# Mutating a nanobody against a JAB domain protein

The target is a JAB domain-containing protein from Bacillales.

Target sequence: MVQEVEARYVIRCPEDAAKTAARFIGDDDREVFFVMCLNTKNEVVAVHRCHVGALNMSVVHPREVFKVAILNNAASIIVAHQYPSGNVTPSREDVEITQRLAETGKIIGIEVLDHVIINYKAEYTSLRERGVFLE

Starting nanobody, numbered sequentially along the chain: EVQLVESGGGLVQPGGSLRLSCAASGFTFSDFGMSWVRQAPGKGLEWVSYINSNGGYTNYADSVKGRFTISRDNSKNTLYLQMNSLRAEDTASYYCARVPSYSGGGAVWGQGTLVTVSS

Folding the sequences together gives this model.
């Protein structure tokens, strides 16, 4: 489900990304993969929820992520992932999908700024801070 | 020109300590988060530690938690890694890296400094 955002949420750092994603997740305790579409001022203009299942991880395909980004005229995106356990440790699959999304974004011209793994307490791990985007 | 220059590597016995330094120049050091990344001989890159631009947030790989401490001195444009209780598996080239920011400014890498932990 894609939500258009009326309030202005500006994302300058991983803490901003985590706080903003947590606001849009709300009380949902399911596994959620979440796309925040940003304009050129790093303001969130759309949010898309990809529910990946209650207890199972699945691979989110770049075509689904970038379909949302293109339709919402995103200049860039940040992706966020909540696990029901509240664990913010990235899986191998989290790293692999992040690398694929980053590569796809370079080709399409919609940059992936980060992948943050979050929980309801606003704890997070930024894959950018973990060197996944050091190339 | 943007540069990162590591120093402080060397040969050390298991259980020993080393302090790595990374001198930054050519950019506003205090605007960027920084990382240490290592590469064991014949292996891929392994992220070690991160510190944000003002030093208020740090994070470590599980393999080094409790043994390594990242710090920075923005007045000296220098990043540090204090490595204690060194083990043979810590043997690697250690690279200082500028982390790309959300507002631009790409990755920058140093040339690396070799740490060898061996009897």
């Amino acid at each position: 489900m894609v939500q258009e955002v009326e309030a202005r949420y500006v994302i300058r750092c991983p803490e901003d990304a985590a706080k903003t994603a947590a606001r849009f997740i709300g009380d949902d305790d399911r596994e959620v993969f979440f796309v925040m579409c940003l304009n050129t001022k790093n303001e969130v203009v759309a949010v898309h929820r990809c529910h990946v299942g209650a207890l199972n991880m699945s691979v989110v395909h770049p075509r689904e992520v970038f379909k949302v980004a293109i339709l919402n005229n995103a200049a860039s995106i940040i992706v966020a992932h909540q696990y029901p356990s509240g664990n913010v440790t990235p899986s191998r699959e989290d790293v692999e999908i992040t690398q694929r999304l980053a590569e796809t974004g370079k080709i399409i011209g919609i940059e992936v700024l980060d992948h943050v793994i979050i929980n309801y307490k606003a704890e997070y791990t930024s894959l950018r801070e973990r060197g996944v985007f050091l190339e | 020109e943007v540069q990162l220059v590591e120093s402080g590597g060397g040969l050390v016995q298991p259980g020993g300590s080393l302090r790595l330094s990374c001198a930054a120049s050519g950019f506003t050091f205090s605007d960027f988060g920084m990382s240490w990344v290592r590469q064991a001989p014949g292996k891929g890159l392994e992220w070690v530690s991160y510190i944000n631009s003002n030093g208020g947030y740090t994070n470590y790989a599980d393999s080094v938690k409790g043994r390594f401490t990242i710090s920075r001195d923005n007045s000296k444009n220098t990043l540090y890694l204090q490595m204690n209780s060194l083990r043979a598996e810590d043997t690697a080239s250690y690279y200082c890296a500028r982390v790309p920011s959300y507002s631009g400014g790409g990755a920058v890498w140093g040339q690396g400094t070799l740490v060898t932990v061996s009897s």

Every structure and binding change here is a computational prediction, and none has been confirmed by measurement.

Step 1. Is the binder improved by phenylalanine in place of Tyr57 in CDR2, together with isoleucine in place of Val99 in CDR3? Result: It appears not; predicted binding worsens sharply. In the starting design, Tyr57 grazes the target's Glu129 and Val99 rests against its Arg128. The variant removes a hydroxyl from one and adds a carbon to the other, and it has no reliable pose to show which change matters.

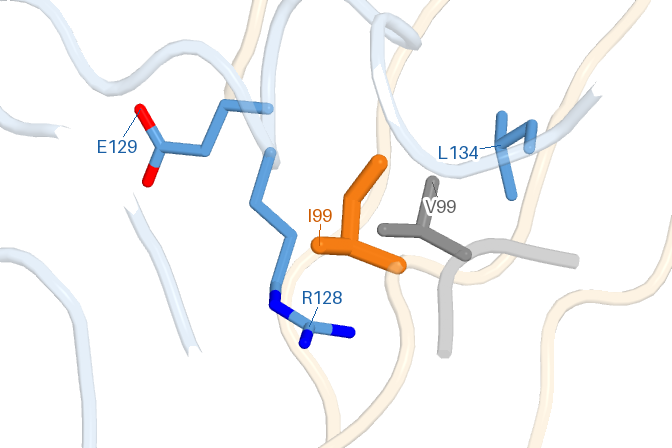
Isoleucine in place of Val99 near Arg128, Glu129 and Leu134, with the old side chain gray, the new one orange and target residues blue. In every panel, a dashed line is a polar contact in that particular model; the text follows the consensus of the predictions, so the two can differ.

Step 2. Is glutamate in place of Ala107 in CDR3 an upgrade? Result: No, a predicted downgrade. Ala107 sits against the target's Leu134. The variant's placement is uncertain, but a longer, charged side chain may be a poor neighbor for that nonpolar residue.

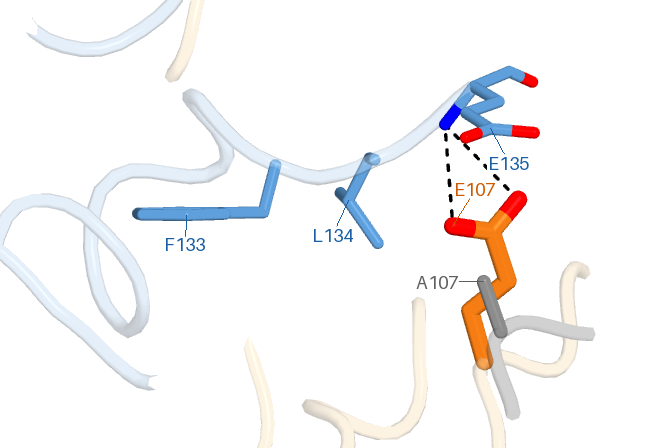
Glutamate in place of Ala107, with the target's Phe133, Leu134 and Glu135.

Step 3. Will phenylalanine in place of Tyr57, plus leucine in place of Val99, let the binder engage the target more strongly? Result: No, much less strongly, the model predicts. Leucine, like isoleucine, is larger than the valine that meets the target's Arg128. Again no dependable pose emerges, and the shared mutation at 57 could account for the loss in both pairs.

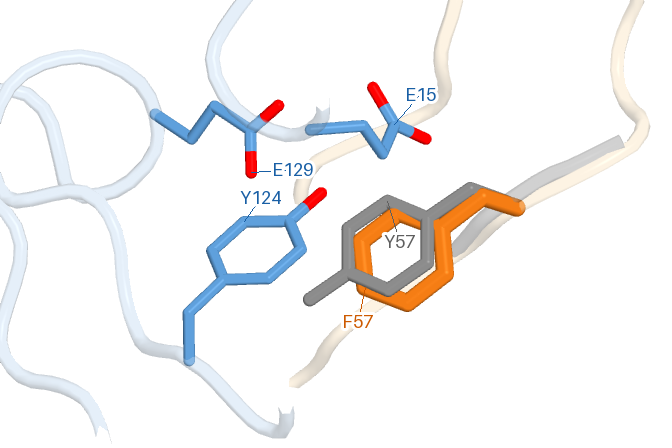
Phenylalanine in place of Tyr57, overlaid on the earlier design's pose, with the target's Glu15, Tyr124 and Glu129.

Step 4. What does aspartate in place of Ser103 in CDR3 do to target engagement? Result: Probably nothing, as predicted binding stays about level. Ser103 has no lasting contact with the target, while aspartate forms a hydrogen bond to the target's Asn42. That bond may only repay the cost of drawing a charged group away from water. The starting design remains the current lead.

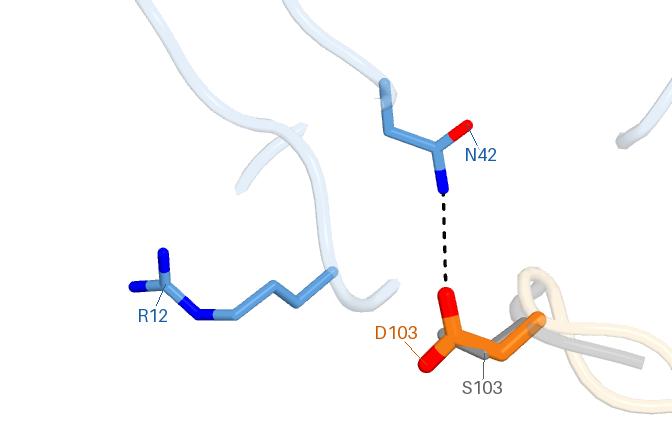
Aspartate in place of Ser103, with the target's Arg12 and Asn42.

Step 5. Weaker or stronger: the binder with isoleucine in place of Val99 and glycine in place of Ser101? Result: Weaker, by prediction. Both original CDR3 residues meet the target's Arg128, the serine only lightly. Extra bulk at 99 or a more flexible backbone at 101 could unsettle the loop, but the variant's pose is too uncertain to tell.

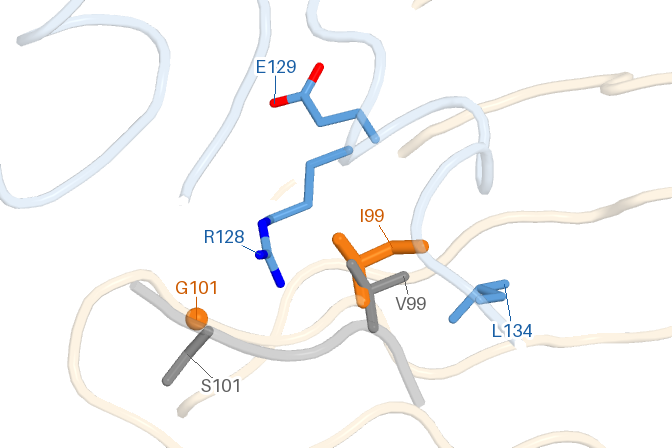
Isoleucine in place of Val99 and glycine in place of Ser101, with the target's Arg128, Glu129 and Leu134.

Step 6. Is the binder improved by tryptophan in place of Tyr102 in CDR3? Result: It appears not; modelled binding falls steeply. Tyr102 nestles among the target's Ile11, Arg12, Cys13, Pro14, Ile78, Asp114 and Arg128, and hydrogen-bonds to Asp114. Tryptophan yields no trustworthy pose, perhaps because its larger ring system fits this pocket poorly and lacks the hydroxyl.

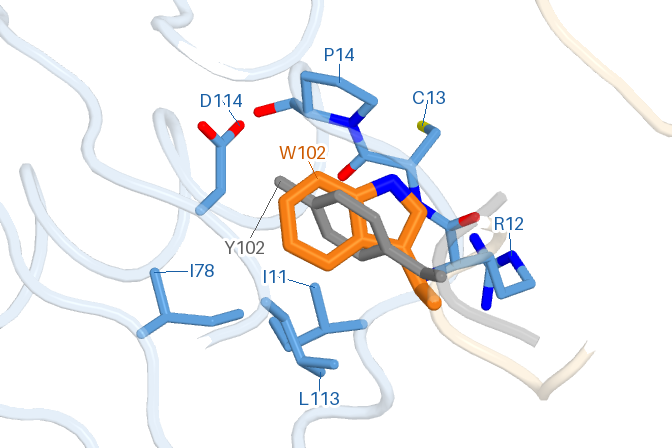
Tryptophan in place of Tyr102, with target residues including Ile11, Pro14, Ile78 and Asp114.

Step 7. Is glutamate in place of Tyr102 an upgrade? Result: No, a large predicted downgrade. The model cannot place this variant with confidence. Glutamate gives up the aromatic ring and would bring a negative charge close to the target's Asp114 and several nonpolar side chains, a likely mismatch on both counts.

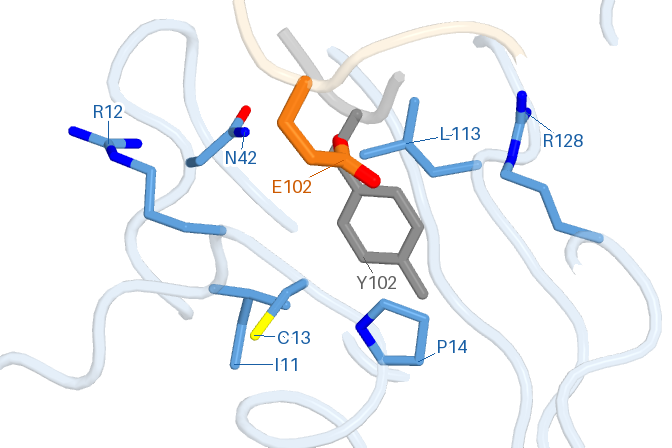
Glutamate in place of Tyr102, overlaid on the earlier design's pose, with target residues including Ile11, Arg12, Pro14 and Leu113.

Step 8. Will phenylalanine in place of Tyr102 let the binder engage the target more strongly? Result: No, predicted engagement is far weaker. Phenylalanine keeps the ring and removes only the hydroxyl, yet the pose becomes unreliable. This suggests that tyrosine's hydrogen bond to the target's Asp114 is central to the fit.

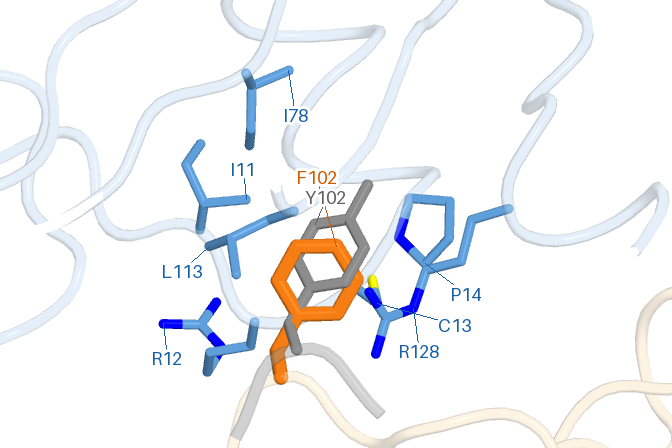
Phenylalanine in place of Tyr102, with target residues including Ile11, Pro14, Ile78 and Leu113.

Step 9. What does phenylalanine in place of Tyr57, on its own, do to target engagement? Result: Probably weakens it, according to the model. Tyrosine's faint contact with the target's Glu129 does little to explain this, and the variant has no settled pose. A polar tip may suit that acidic neighbor. The drop is smaller than in steps 1 and 3, hinting that the larger residues at 99 add a cost of their own.

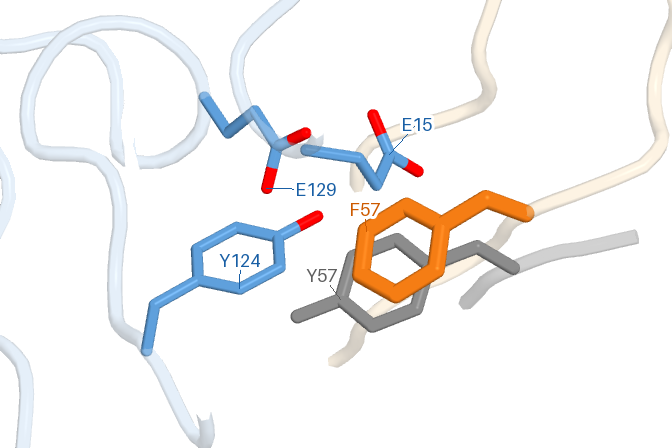
Phenylalanine in place of Tyr57, with the target's Glu15, Tyr124 and Glu129.

Step 10. Weaker or stronger: the binder with leucine in place of Ser103? Result: Stronger, by prediction. Where serine makes no consistent contact, leucine lies against the target's Arg12. Arginine has a hydrocarbon stretch below its charged tip, and covering it may be worth more than the hydrogen bond aspartate offers in step 4. This variant becomes the current lead.

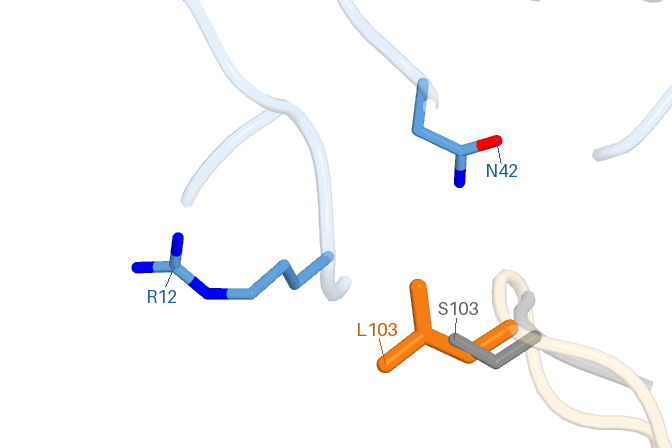
Leucine in place of Ser103, with the target's Arg12 and Asn42.

Step 11. Is the binder improved by threonine in place of Tyr50 in CDR2? Result: It appears not; predicted binding worsens. Tyr50 leans on the target's Glu129. Threonine keeps that contact and adds a hydrogen bond to the Glu129 backbone, while the binder's Pro100 gains contact with the target's Leu134. However, framework residue Trp109 loses its hydrogen bond to the Leu134 backbone, so the smaller side chain may shift how the binder sits.

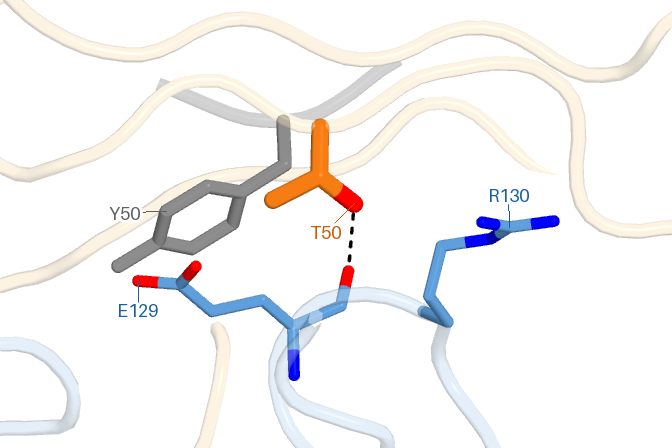
Threonine in place of Tyr50, with the target's Glu129 and Arg130.

Step 12. Is histidine in place of Tyr50 an upgrade? Result: No, a predicted downgrade. Histidine touches and hydrogen-bonds to the target's Glu129, and the binder's Ser35 gains a bond to that residue's backbone. Meanwhile the binder's Tyr57 loses its contact with Glu129, and Trp109 again loses its bond to the target's Leu134. Both replacements suggest that tyrosine's larger ring supports neighboring contacts worth more than the new hydrogen bonds.

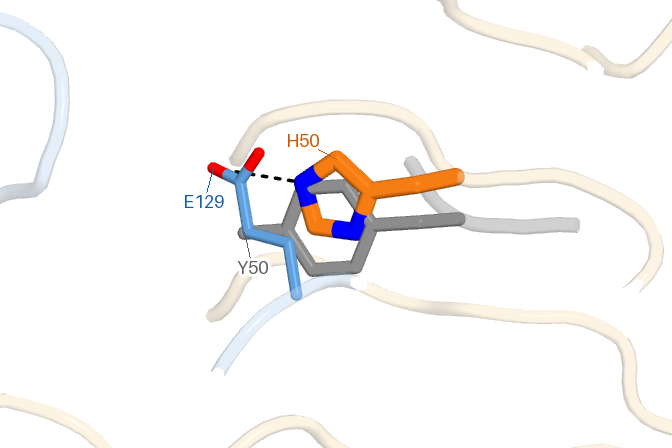
Histidine in place of Tyr50, with the target's Glu129.

Step 13. Will phenylalanine in place of Asn59 in CDR2 let the binder engage the target more strongly? Result: Yes, more strongly, the model predicts. Asparagine only brushes the target's Arg130, whereas phenylalanine presses against both Glu129 and Arg130. A broad ring plausibly covers the hydrocarbon portions of these helix residues better than a short amide does. Phe59 joins Leu103 in the current lead.

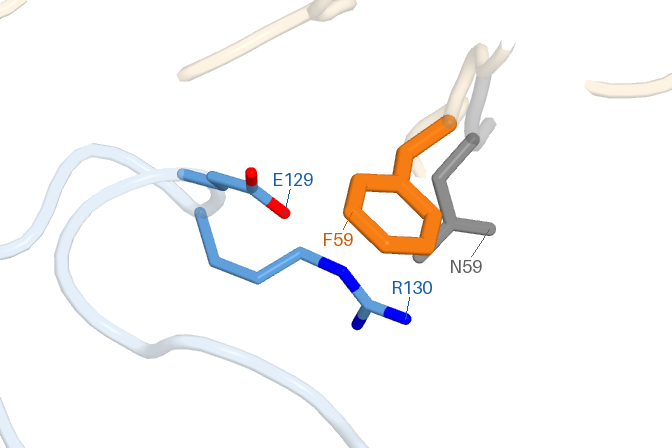
Phenylalanine in place of Asn59, with the target's Glu129 and Arg130.

Step 14. What does serine in place of Tyr102 do to target engagement? Result: Probably weakens it greatly, by prediction. In the current lead, Tyr102 also touches the target's Leu113 and makes a backbone hydrogen bond to its Asn42. The serine variant has no reliable pose. It retains a hydroxyl, but is probably too short to fill the pocket or reach the target's Asp114.

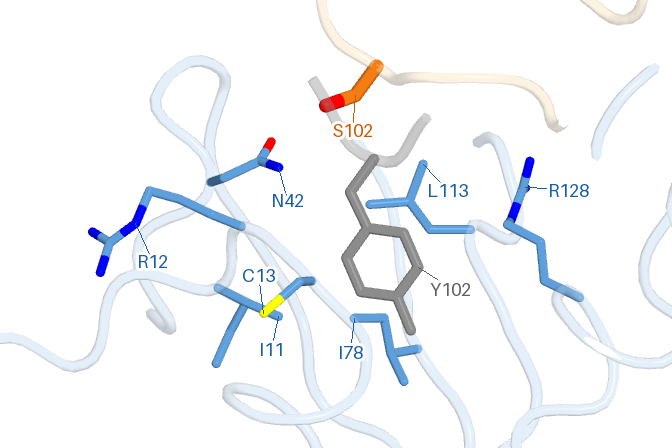
Serine in place of Tyr102, overlaid on the earlier design's pose, with target residues including Ile11, Asn42, Ile78 and Leu113.

Step 15. Weaker or stronger: the binder with aspartate in place of Ser35 in CDR1 and arginine in place of Tyr57? Result: Much stronger, by prediction. In the current lead, Tyr57 rests on the target's Tyr124 and Glu129. Arginine keeps both contacts, adding a hydrogen bond to Tyr124 and a salt bridge with Glu129. Ser35 skims the target's Glu129 and Leu134, and aspartate skims only Leu134. Elsewhere, the binder's Val37 gains contact with Leu134 as Ala97 loses it. At the target's Arg128, Pro100 trades a backbone hydrogen bond for packing, and Tyr102 loses touch. Charge pairing at 57 is the likeliest source of the gain, though neither mutation is tested alone. Both pass into the current lead.

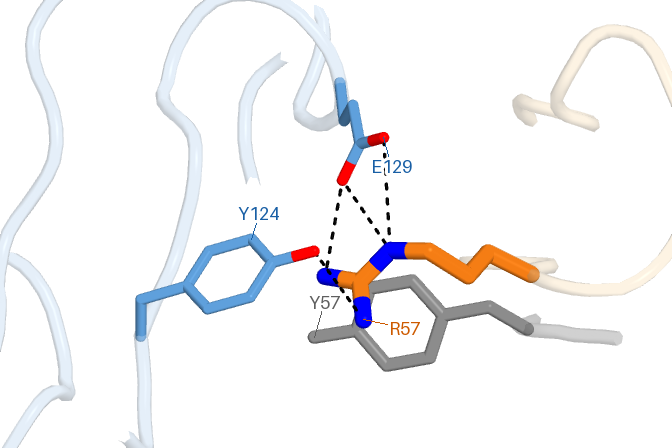
Arginine in place of Tyr57, with the target's Tyr124 and Glu129.

Step 16. Is the binder improved by methionine in place of Tyr102? Result: It appears not; predicted binding is far worse. Methionine keeps most of the pocket contacts and the backbone bond to the target's Asn42, but loses contact with Ile11 and the hydrogen bond to Asp114. As with phenylalanine, nonpolar filling alone seems insufficient.

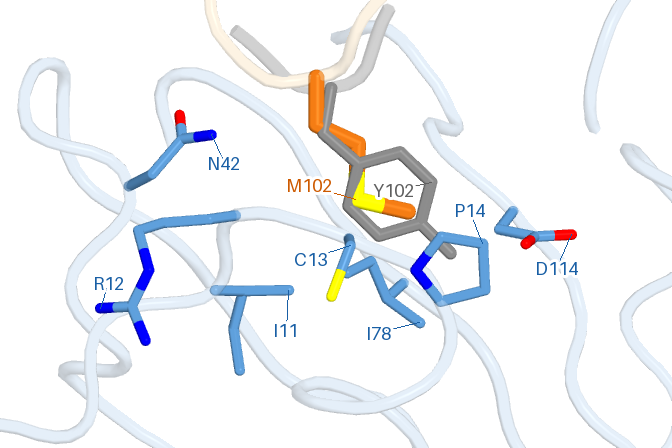
Methionine in place of Tyr102, with target residues including Ile11, Asn42, Ile78 and Asp114.

Step 17. Is isoleucine in place of Tyr102 an upgrade? Result: No, a steep predicted downgrade. Its pose is uncertain, but this shorter, branched side chain cannot hydrogen-bond to the target's Asp114 and probably reaches less of the pocket than tyrosine.

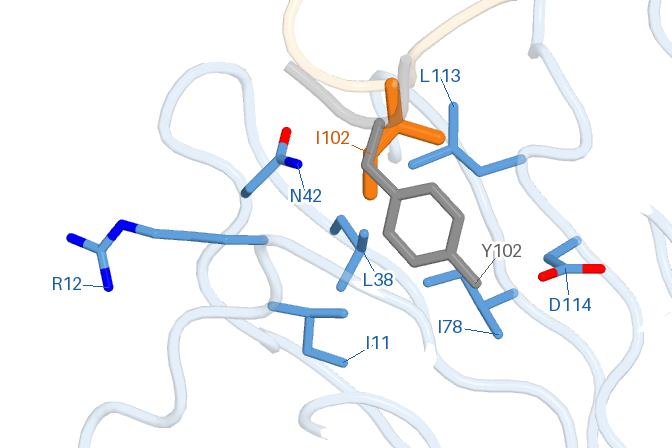
Isoleucine in place of Tyr102, overlaid on the earlier design's pose, with target residues including Ile11, Ile78, Leu113 and Asp114.

The best design overall is the one from step 15, carrying Asp35, Arg57, Phe59 and Leu103. It is predicted to bind far better than the start, and its interface is modelled with confidence.

Final sequence: EVQLVESGGGLVQPGGSLRLSCAASGFTFSDFGMDWVRQAPGKGLEWVSYINSNGGRTFYADSVKGRFTISRDNSKNTLYLQMNSLRAEDTASYYCARVPSYLGGGAVWGQGTLVTVSS

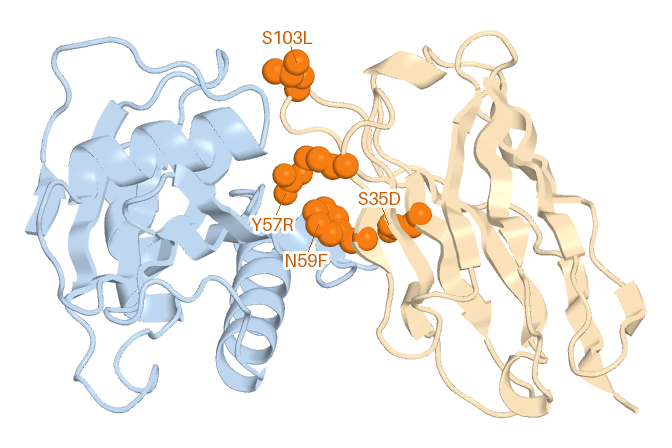
The final complex, with the target pale blue, the binder pale orange and side chains that differ from the start as orange spheres.

So what does this target want? Above all, the predictions favor tyrosine at binder position 102, with its ring among the target's Ile11 to Pro14, Ile78 and Leu113, and a hydrogen bond to Asp114. All six replacements fare far worse. Next door at 103, they favor nonpolar leucine against the target's Arg12.

Around the target's Glu129, Arg130 and Tyr124, the predictions favor aromatic rings at binder positions 50 and 59, and positively charged arginine at 57, the last tested only alongside Asp35. The framework contributes too: Trp47 meets the target's Arg130 and Gly131, Val37 and Trp109 meet its Leu134, and Trp109 hydrogen-bonds to its Glu135 backbone. The binder's Val99 and Pro100 rest on the target's Arg128.

The predictions argue against smaller polar residues at binder position 50, phenylalanine at 57 and glutamate in place of the small Ala107. More tentatively, they discourage extra bulk at 99, which is never changed alone. They also caution against judging a mutation by a new hydrogen bond, since those added at 50 and 103 bring no predicted gain.